The binder, a nanobody, covered a surface of a cytochrome c domain-containing protein from Acidobacteriota that consisted of a short helix and the loops on either side of it. The helix presented aromatic and aliphatic side chains interspersed with charged ones, and the loops offered serines and accessible backbone. All structures described here, and every gain or loss in binding, were computed rather than measured.

Target sequence: MPALILLATAAAAQQRQPQRIGQALYRDNCVVCHDIDKPQSKKLGPGFYQLFKRDKMPLSSMKPNREYIKVRVKFGGPLMPAFRQWLSDAEIDTLIDYIQSK

Starting nanobody: QVQLQESGGGLVQPGGSLRLSCAASGFTSSIDAMGWFRQAPGKEREFVAASLHGGYFTNYADSVKGRFTISTDNAKNTVYLQMNSLNSGDTAVYYCAAASRVGGPFDDPSGYDYWGQGTQVTVSS

Co-folded model of the target and the binder:
């Protein structure tokens, strides 16, 4: 009888884990330079408030694009560190899922 | 001493193909962005295609997507533009551009530090 209850709680925990991981990855690696919940950002990097609902990426004329965001995370830029030796592809995908959820 | 040299331009009939090459020399560090721009008489220089981080990411202007392909030979610091299904709207001087780091917009001339002299592509029947 108790085994069925444990399976249900494990499934619920499994579905929430990627969202918590993405939020923690963002907090630990991104938030210092990128606001995500503020429509107007005063931080060094561009803000990501509703990024995937915009017509254009912050630094190009293309529409919001997961592959390009992954390039920026992996390779960085003049003022942004490269994360390719720190974060796996799966962790970067989870991070981008978190950004896209906001 | 940084130089970009384009080649492969010429006269071609509508529906034809050309392959442009751009060889980079004189760089002391890696080249993180290479791109192609074009300028027709009386028009502004416009984005055509870009290759970032040795081809890891590529992007195209909407007007050429599906017809043009950018590629790289990273051992030679050379970028190519394969242009298929050419039409009269593709007539322009084509410029190669490069940047050591991707710091500005890759689809705008301000994102690039070095420029070639240009090669003429003319599409006429």
């Amino acid at each position: 009888m108790p085994a069925l209850i444990l399976l249900a709680t494990a499934a619920a925990a499994q579905q929430r884990q990627p969202q918590r991981i993405g939020q923690a990855l963002y907090r630990d690696n991104c938030v210092v330079c990128h606001d995500i919940d503020k429509p107007q950002s005063k931080k060094l990097g561009p803000g990501f408030y509703q990024l995937f609902k915009r017509d254009k990426m912050p630094l190009s004329s293309m529409k919001p694009n997961r592959e390009y965001i992954k390039v920026r995370v992996k390779f960085g830029g003049p003022l942004m560190p490269a994360f390719r030796q720190w974060l796996s592809d799966a962790e970067i995908d989870t991070l981008i899922d978190y950004i896209q959820s906001k | 001493q940084v130089q970009l040299q384009e080649s492969g331009g010429g006269l071609v009939q509508p529906g034809g193909s050309l392959r442009l090459s751009c060889a980079a020399s004189g760089f002391t560090s890696s080249i993180d962005a290479m791109g192609w721009f074009r300028q027709a008489p009386g028009k502004e220089r416009e984005f055509v295609a870009a290759s970032l981080h040795g081809g890891y990411f590529t992007n195209y202007a909407d007007s050429v997507k599906g017809r043009f392909t950018i590629s790289t030979d990273n051992a030679k610091n050379t970028v190519y533009l394969q242009m298929n299904s050419l039409n009269s709207g593709d007539t322009a001087v084509y410029y190669c551009a490069a940047a050591s780091r991707v710091g500005g917009p890759f689809d705008d001339p301000s994102g690039y530090d070095y420029w070639g002299q240009g090669t003429q592509v003319t599409v006429s029947s």

Residues are numbered sequentially along each chain, without an antibody numbering scheme. At the outset, the binder's CDR2 lay against the target helix: Leu52 met Tyr68, His53 met Arg72 and Phe75, and Tyr56 and Phe57 rested on neighbouring side chains. CDR3 reached the helix and both loops. Each step changed the binder and was compared with the current lead, initially the starting design.

## Step 1: CDR2 and CDR3

Predicted affinity fell sharply with F57L/G103N/P105L. The binder's Phe57 had packed against target Met62, Glu67, Tyr68 and Val71, whereas Gly103 and Pro105 only grazed target Pro78 and Leu59, respectively. The variant could not be placed reliably. Losing the broad aromatic ring was a plausible cause, although the three changes could not be separated.

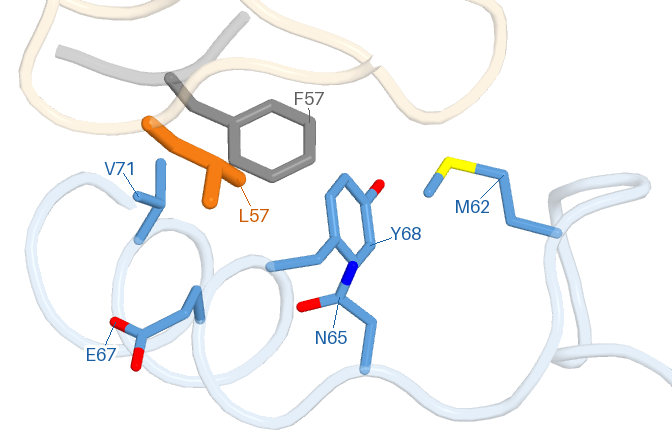
F57L near Met62, Glu67, Tyr68 and Val71, with the old side chain in gray, the new one in orange and target residues in blue. Throughout, dashed lines are the polar contacts of just the one model drawn; the text follows the consensus of the predictions, so the two can differ.

## Step 2: Two leucines in CDR3

G103L/F106L made the modelled interaction much weaker. The binder's Phe106 had lain against target Ser60, Met62 and Tyr68, and no dependable pose emerged without it. Leucine may have covered that patch less fully, or a side chain at position 103 may have restricted a loop that needed glycine's flexibility.

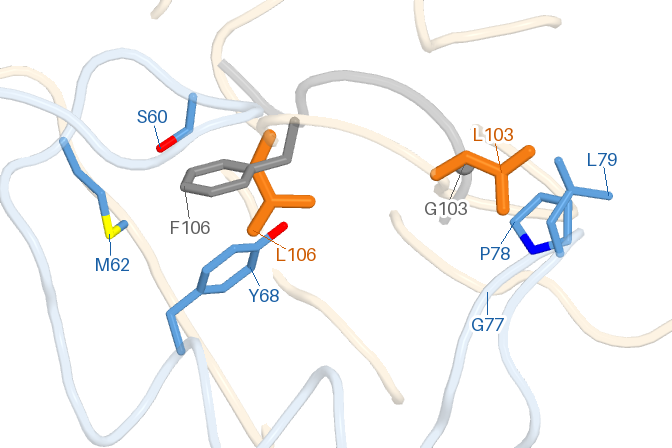
G103L/F106L laid onto the earlier pose, with target Ser60, Met62, Tyr68 and Pro78.

## Step 3: Positions 105 and 107

P105L/D107K was far inferior by the score. The binder's Asp107 had touched target Ser60 and hydrogen-bonded to both the backbone and side chain of Ser61. Lysine is longer, oppositely charged and unable to accept such bonds, while removing proline could have altered the loop. Neither explanation could be checked, as the pose was uncertain.

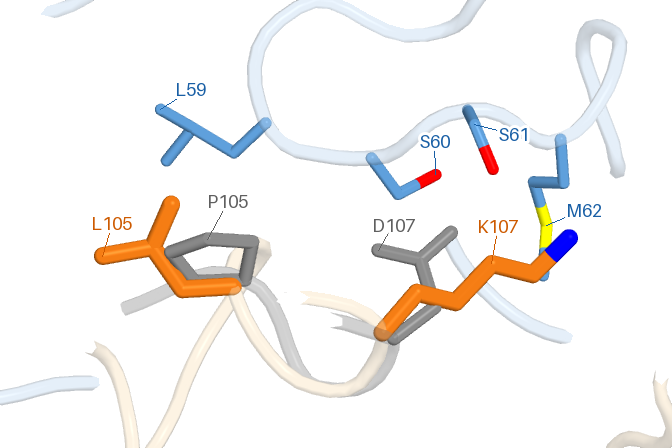
P105L/D107K laid onto the earlier pose, beside target Leu59, Ser60, Ser61 and Met62.

## Step 4: The CDR2 aromatic pair

With Y56P/F57W, predicted affinity dropped steeply. The binder's Tyr56 had rested on target Val71, Lys74 and Phe75. Proline removed that ring and constrained the backbone, while tryptophan enlarged its neighbour. Either could have disturbed the fit to the helix, and no convincing complex was obtained.

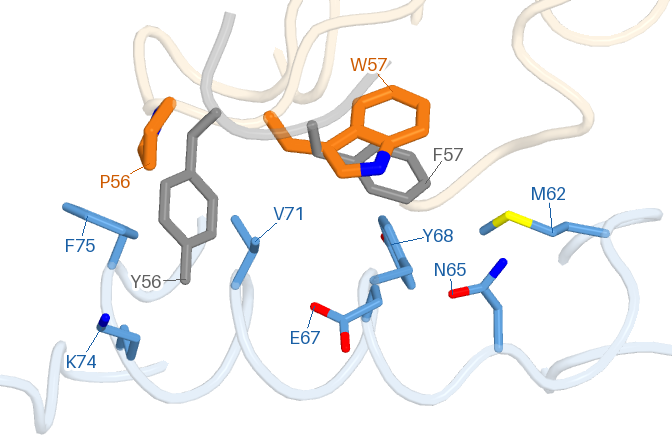
Y56P/F57W with target Met62, Tyr68, Val71, Lys74 and Phe75.

## Step 5: Positions 52 and 101

The modelled interaction became far weaker after L52W/R101S. In the current lead, Leu52 packed on target Tyr68 and Arg101 hydrogen-bonded to the backbone of target Gly77. Tryptophan may have crowded the first site, and serine was probably too short to reach the second, but the variant's position remained unresolved.

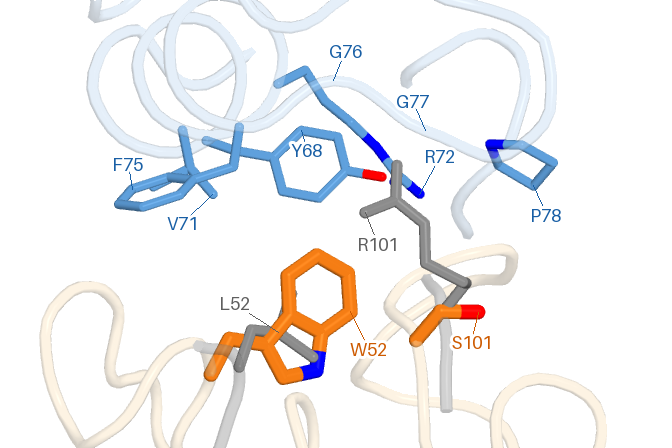
L52W/R101S with target Tyr68, Arg72, Phe75 and Gly77.

## Step 6: Positions 56 and 106

Y56F/F106L lowered predicted affinity greatly. The first change removed only a hydroxyl from the binder ring lying on target Val71, Lys74 and Phe75. The second removed the ring against target Met62 and Tyr68. The latter was chemically the larger alteration, though without a trustworthy pose the loss could not be assigned.

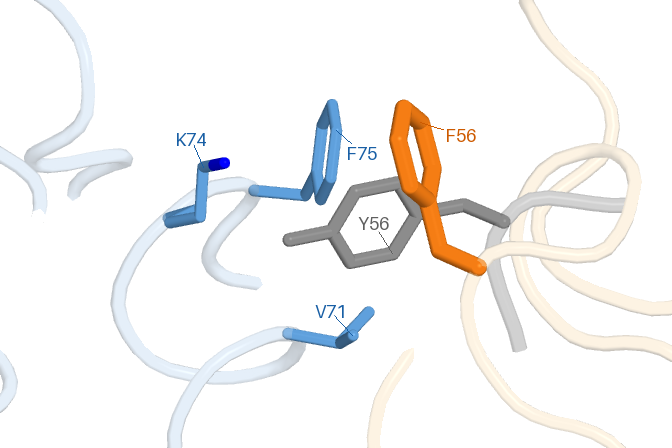
Y56F beside target Val71, Lys74 and Phe75.

## Step 7: Serine at 105

Predicted affinity rose with P105S. Where the binder's proline had only brushed target Leu59, serine formed a hydrogen bond to that residue's backbone. Proline has no hydrogen-bond donor, so a small polar residue probably made better use of the loop edge. The binder's Arg101 also gained packing on target Pro78, although Asp107 lost its bond to the side chain of target Ser61. This variant became the current lead.

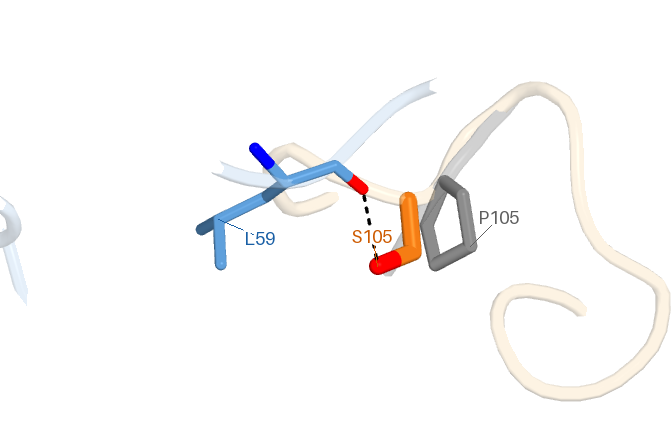
P105S next to target Leu59.

## Step 8: Leucine at 102

V102L was inferior by the score. Binder residue 102 kept its backbone hydrogen bond to target Arg72, and the longer side chain added no packing. The binder's Ser105 exchanged its bond to target Leu59 for one to Ser60, while Asp107 lost contact with target Ser60 and the binder's Asn59 with target Met62. These shifts suggested a less favourable seating of the loops, and Val102 was retained.

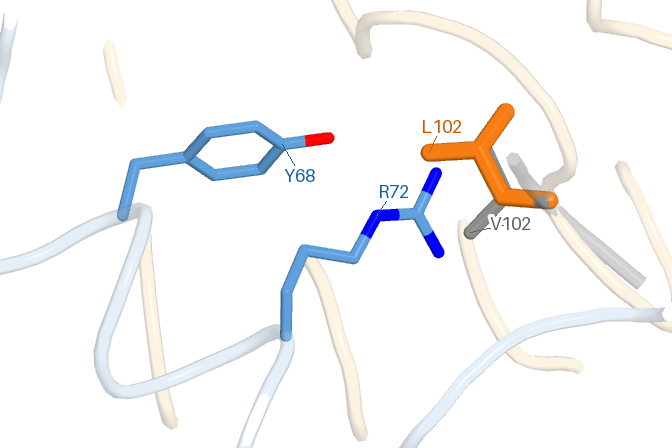
V102L near target Tyr68 and Arg72.

## Step 9: Three aliphatic side chains

F57V/G103L/F106L weakened the modelled interaction severely. The binder's Phe57 and Phe106 had both packed on target Met62 and Tyr68, so this patch lost two rings at once. Leucine also added bulk where Gly103 lay close to target Tyr68, Arg72 and Pro78. The variant had no well-defined pose.

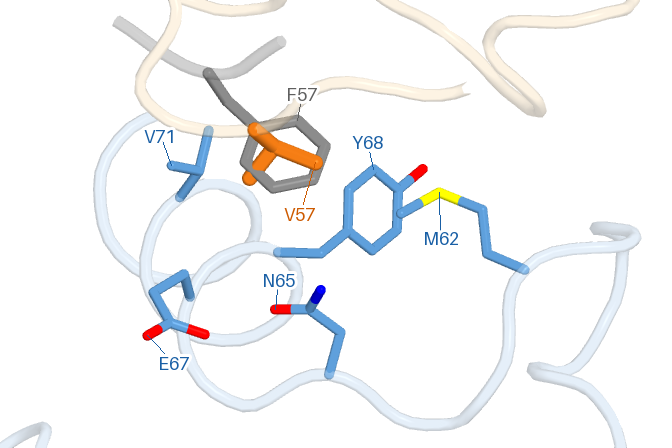
F57V with target Met62, Glu67, Tyr68 and Val71.

## Step 10: Positions 56, 57 and 105

A large fall in predicted affinity followed Y56W/F57N/S105T. The binder acquired a bulkier ring by target Phe75, a polar amide on the largely hydrophobic patch around target Val71, and a branched residue where Ser105 had bonded to target Leu59. Asparagine seemed the poorest chemical match, but the placement was too uncertain to confirm this.

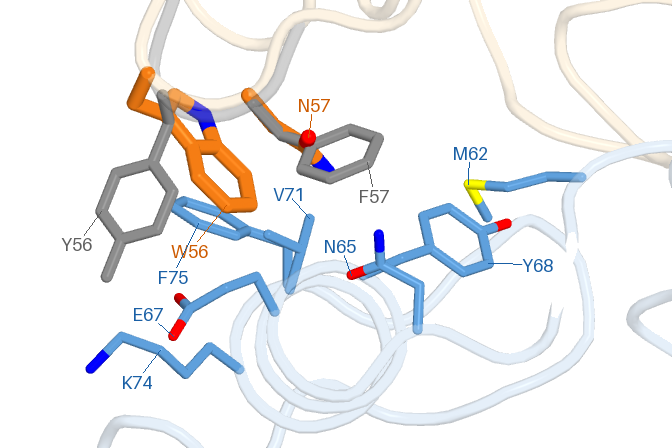
Y56W/F57N laid onto the earlier pose, with target Met62, Tyr68, Val71, Lys74 and Phe75.

## Step 11: Positions 56 and 102

The modelled interaction was weaker with Y56Q/V102L. The binder's Gln56 still touched target Phe75 but gave up tyrosine's contacts with Val71 and Lys74, while Leu102 kept the backbone bond to target Arg72. The binder's Leu52 now reached target Val71 and Arg101 shifted its packing from target Pro78 to Gly77, but contacts with target Ser60 were rearranged and one with Met62 was lost. Since V102L had been unfavourable alone, the cost of glutamine was unclear.

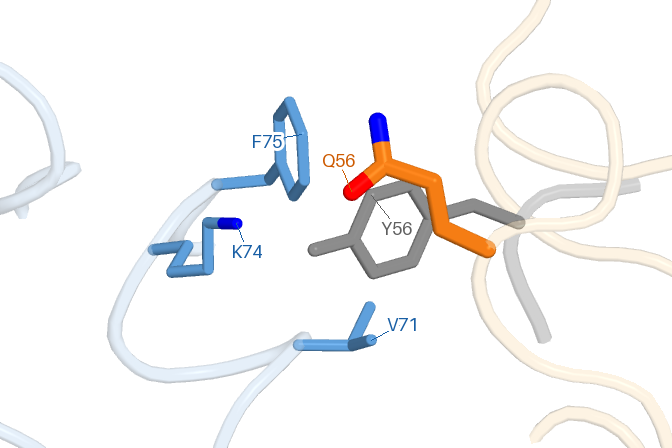
Y56Q beside target Val71, Lys74 and Phe75.

## Step 12: Positions 57 and 106

By the score, F57D/F106L was markedly inferior. Both binder rings on target Met62 and Tyr68 were again removed, and aspartate introduced a negative charge where Phe57 had touched target Glu67. Repulsion and the cost of burying a carboxylate were plausible contributors, although no credible pose was available to inspect.

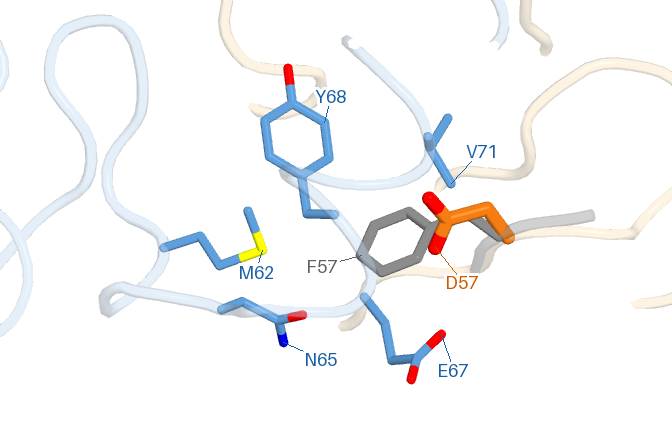
F57D laid onto the earlier pose, with target Met62, Glu67, Tyr68 and Val71.

## Step 13: Positions 57 and 103

F57Q/G103Y brought a steep decline in predicted affinity. Glutamine offered little hydrophobic surface to replace the binder's Phe57 on target Tyr68 and Val71. Tyrosine, in turn, may not have fitted where Gly103 approached target Arg72 and Pro78. The model did not settle on a binding arrangement.

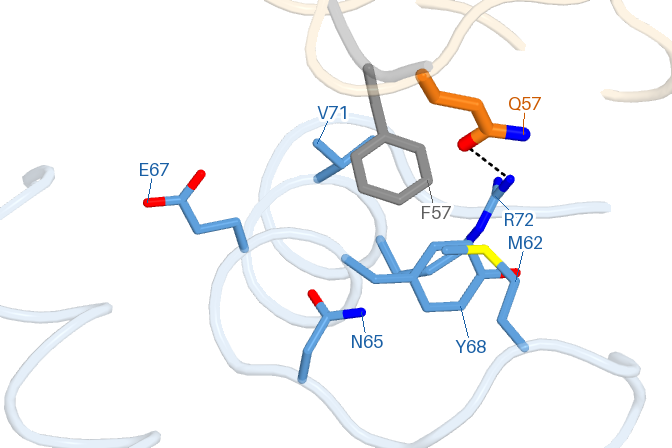
F57Q with target Met62, Glu67, Tyr68, Val71 and Arg72.

## Step 14: Positions 102, 103 and 107

After V102A/G103D/D107Y, the modelled interaction was much weaker. The binder's Ala102 kept the backbone bond to target Arg72, Asp103 packed on target Pro78, and Tyr107 traded aspartate's contacts with target Ser60 and Ser61 for packing on Met62. The binder's Arg101 and Ser105 lost their bonds to the backbone of target Gly77 and Leu59, and its Asn59 left target Met62. The new packing apparently did not compensate for lost anchoring on both target loops.

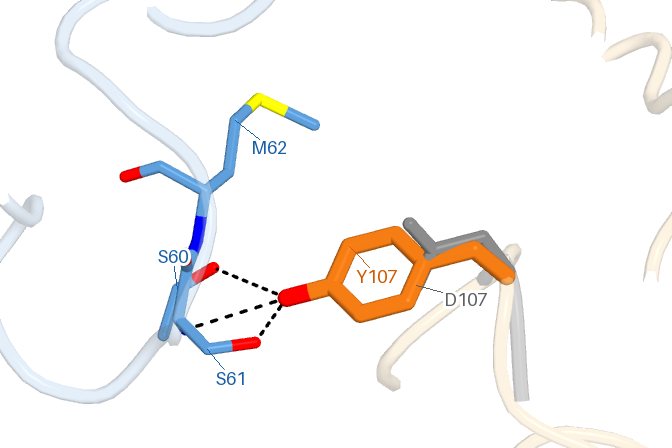
D107Y with target Ser60, Ser61 and Met62, the old binder laid onto the new pose.

## Step 15: Positions 106 and 107

F106Y/D107E reduced predicted affinity substantially. One change added a hydroxyl to the binder ring on target Met62 and Tyr68, and the other lengthened the acid bonded to the backbone of target Ser61. Both were conservative, yet no reliable pose remained. The earlier contacts did not explain so large a loss.

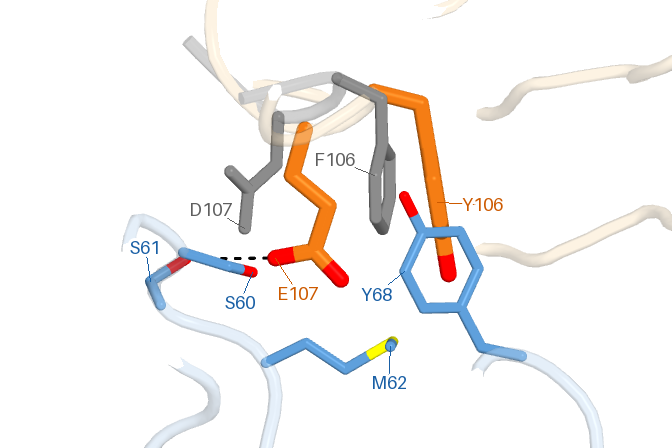
F106Y/D107E beside target Ser60, Ser61, Met62 and Tyr68.

## Step 16: Positions 56, 103 and 106

Y56F/G103D/F106W proved far inferior by the score. Binder positions 56 and 106, which faced target Phe75 and Tyr68 respectively, stayed aromatic, but the pose was indeterminate. A larger ring at 106 or a charged side chain in place of Gly103 could have distorted CDR3.

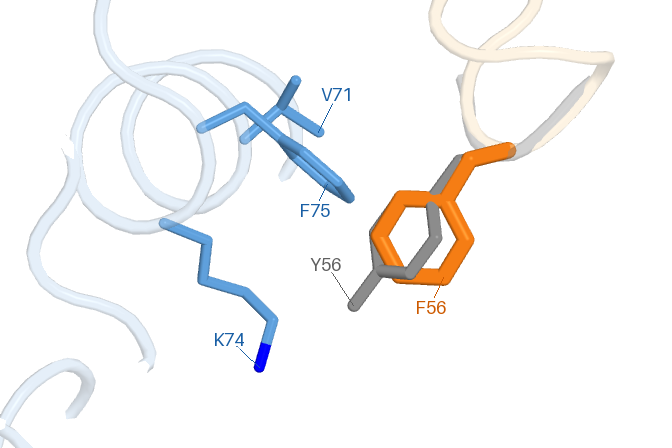
Y56F laid onto the earlier pose, with target Val71, Lys74 and Phe75.

## Step 17: Positions 102, 104 and 107

V102L/G104W/D107L made the modelled interaction stronger. The binder's Gly104 had only skimmed the target, whereas Trp104 packed against target Leu59, Arg72, Gly77, Pro78 and Met80, spanning the helix and both loops. Leu102 packed on target Arg72 in place of the former backbone bond, and Leu107 exchanged aspartate's contacts for packing on target Ser61 and Met62. The binder's Arg101 lost its hold on target Gly77 and Pro78, and its Asn59 on target Met62.

Covering a largely nonpolar site with the broad indole ring was the likeliest source of the gain, but no variant isolated it. All three changes entered the current lead, including V102L, which had been unfavourable alone.

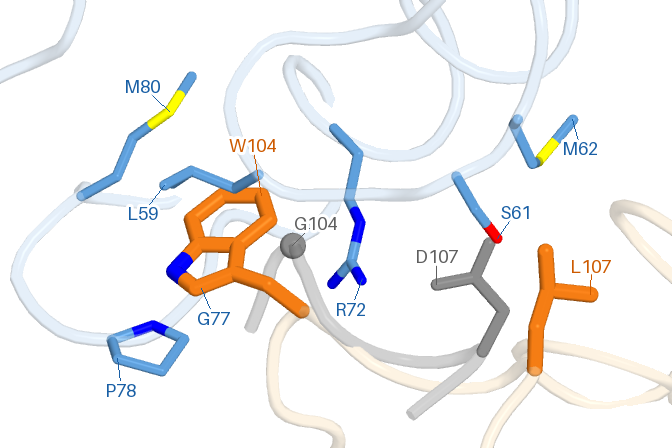
G104W/D107L with target Leu59, Ser61, Met62, Arg72, Pro78 and Met80.

## Step 18: Positions 54 and 105

With G54A/S105E, predicted affinity rose. The binder's Ser105 no longer had a steady contact in the current lead, whereas Glu105 hydrogen-bonded to both the backbone and side chain of target Ser61. A carboxylate thus resumed the role that Asp107 had played at the start. The backbone of the binder's Trp104 also gained bonds to target Tyr68 and Arg72, and its Asn59 returned to target Met62. Position 54 made no consistent contact before or after, so any contribution from alanine was probably indirect. Both changes were carried forward.

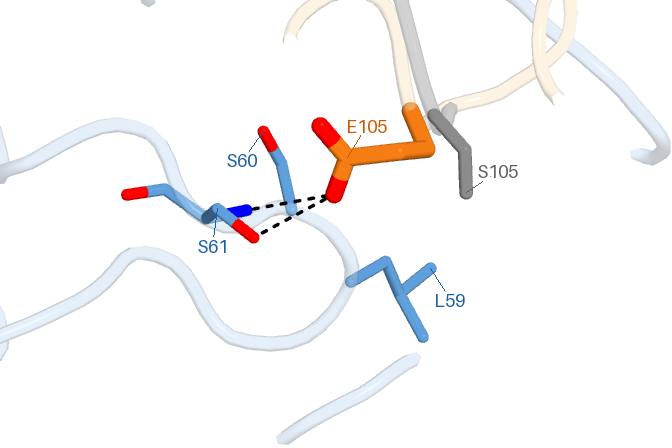
S105E near target Leu59, Ser60 and Ser61.

## Step 19: Leucine at 106

F106L alone weakened the modelled interaction. The binder's Leu106 kept phenylalanine's contact with target Met62 but not with Tyr68. Elsewhere, the binder's Tyr56 lost contact with target Lys74, Trp104 its backbone bond to target Arg72, and Leu107 its packing on target Ser61. The ring therefore appeared to support the surrounding interface as well as its own patch, and Phe106 was kept.

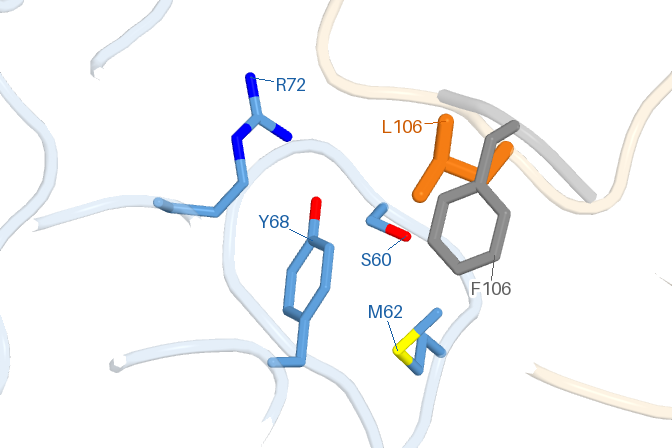
F106L with target Ser60, Met62, Tyr68 and Arg72.

## The resulting design

The best design was that of step 18, carrying G54A/V102L/G104W/S105E/D107L. It was far superior to the start by the score, and its interface was predicted with confidence.

Final nanobody: QVQLQESGGGLVQPGGSLRLSCAASGFTSSIDAMGWFRQAPGKEREFVAASLHAGYFTNYADSVKGRFTISTDNAKNTVYLQMNSLNSGDTAVYYCAAASRLGWEFLDPSGYDYWGQGTQVTVSS

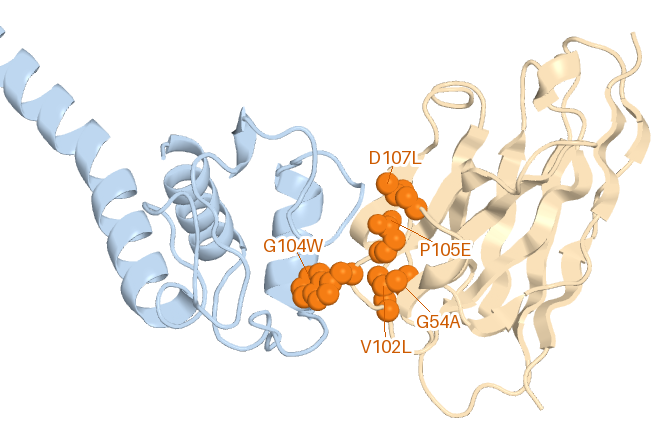
The final complex, with the target in pale blue, the binder in pale orange and side chains that differ from the start as orange spheres.

## What the predictions favoured

The predictions favoured aromatic cover of the target helix and adjoining loops. The binder's Phe57 and Phe106 shared target Met62 and Tyr68, Tyr56 and His53 met target Phe75, and Trp104 filled the site bounded by target Leu59, Arg72, Pro78 and Met80. Leucines at binder positions 52, 102 and 107 added packing around these rings. Polar anchoring came from an acid at binder position 105, bonded to target Ser61, and from the backbone of Gly103 and Trp104, bonded to target Arg72 and, for Trp104, also Tyr68.

The predictions argued against shrinking Phe106 to leucine and against lengthening Val102 in isolation. Every variant that replaced Tyr56, Phe57 or Gly103 also fared worse, although always alongside other changes. The cautious reading was to preserve the CDR2 rings and the glycine at 103, and to avoid polar or charged side chains at position 57.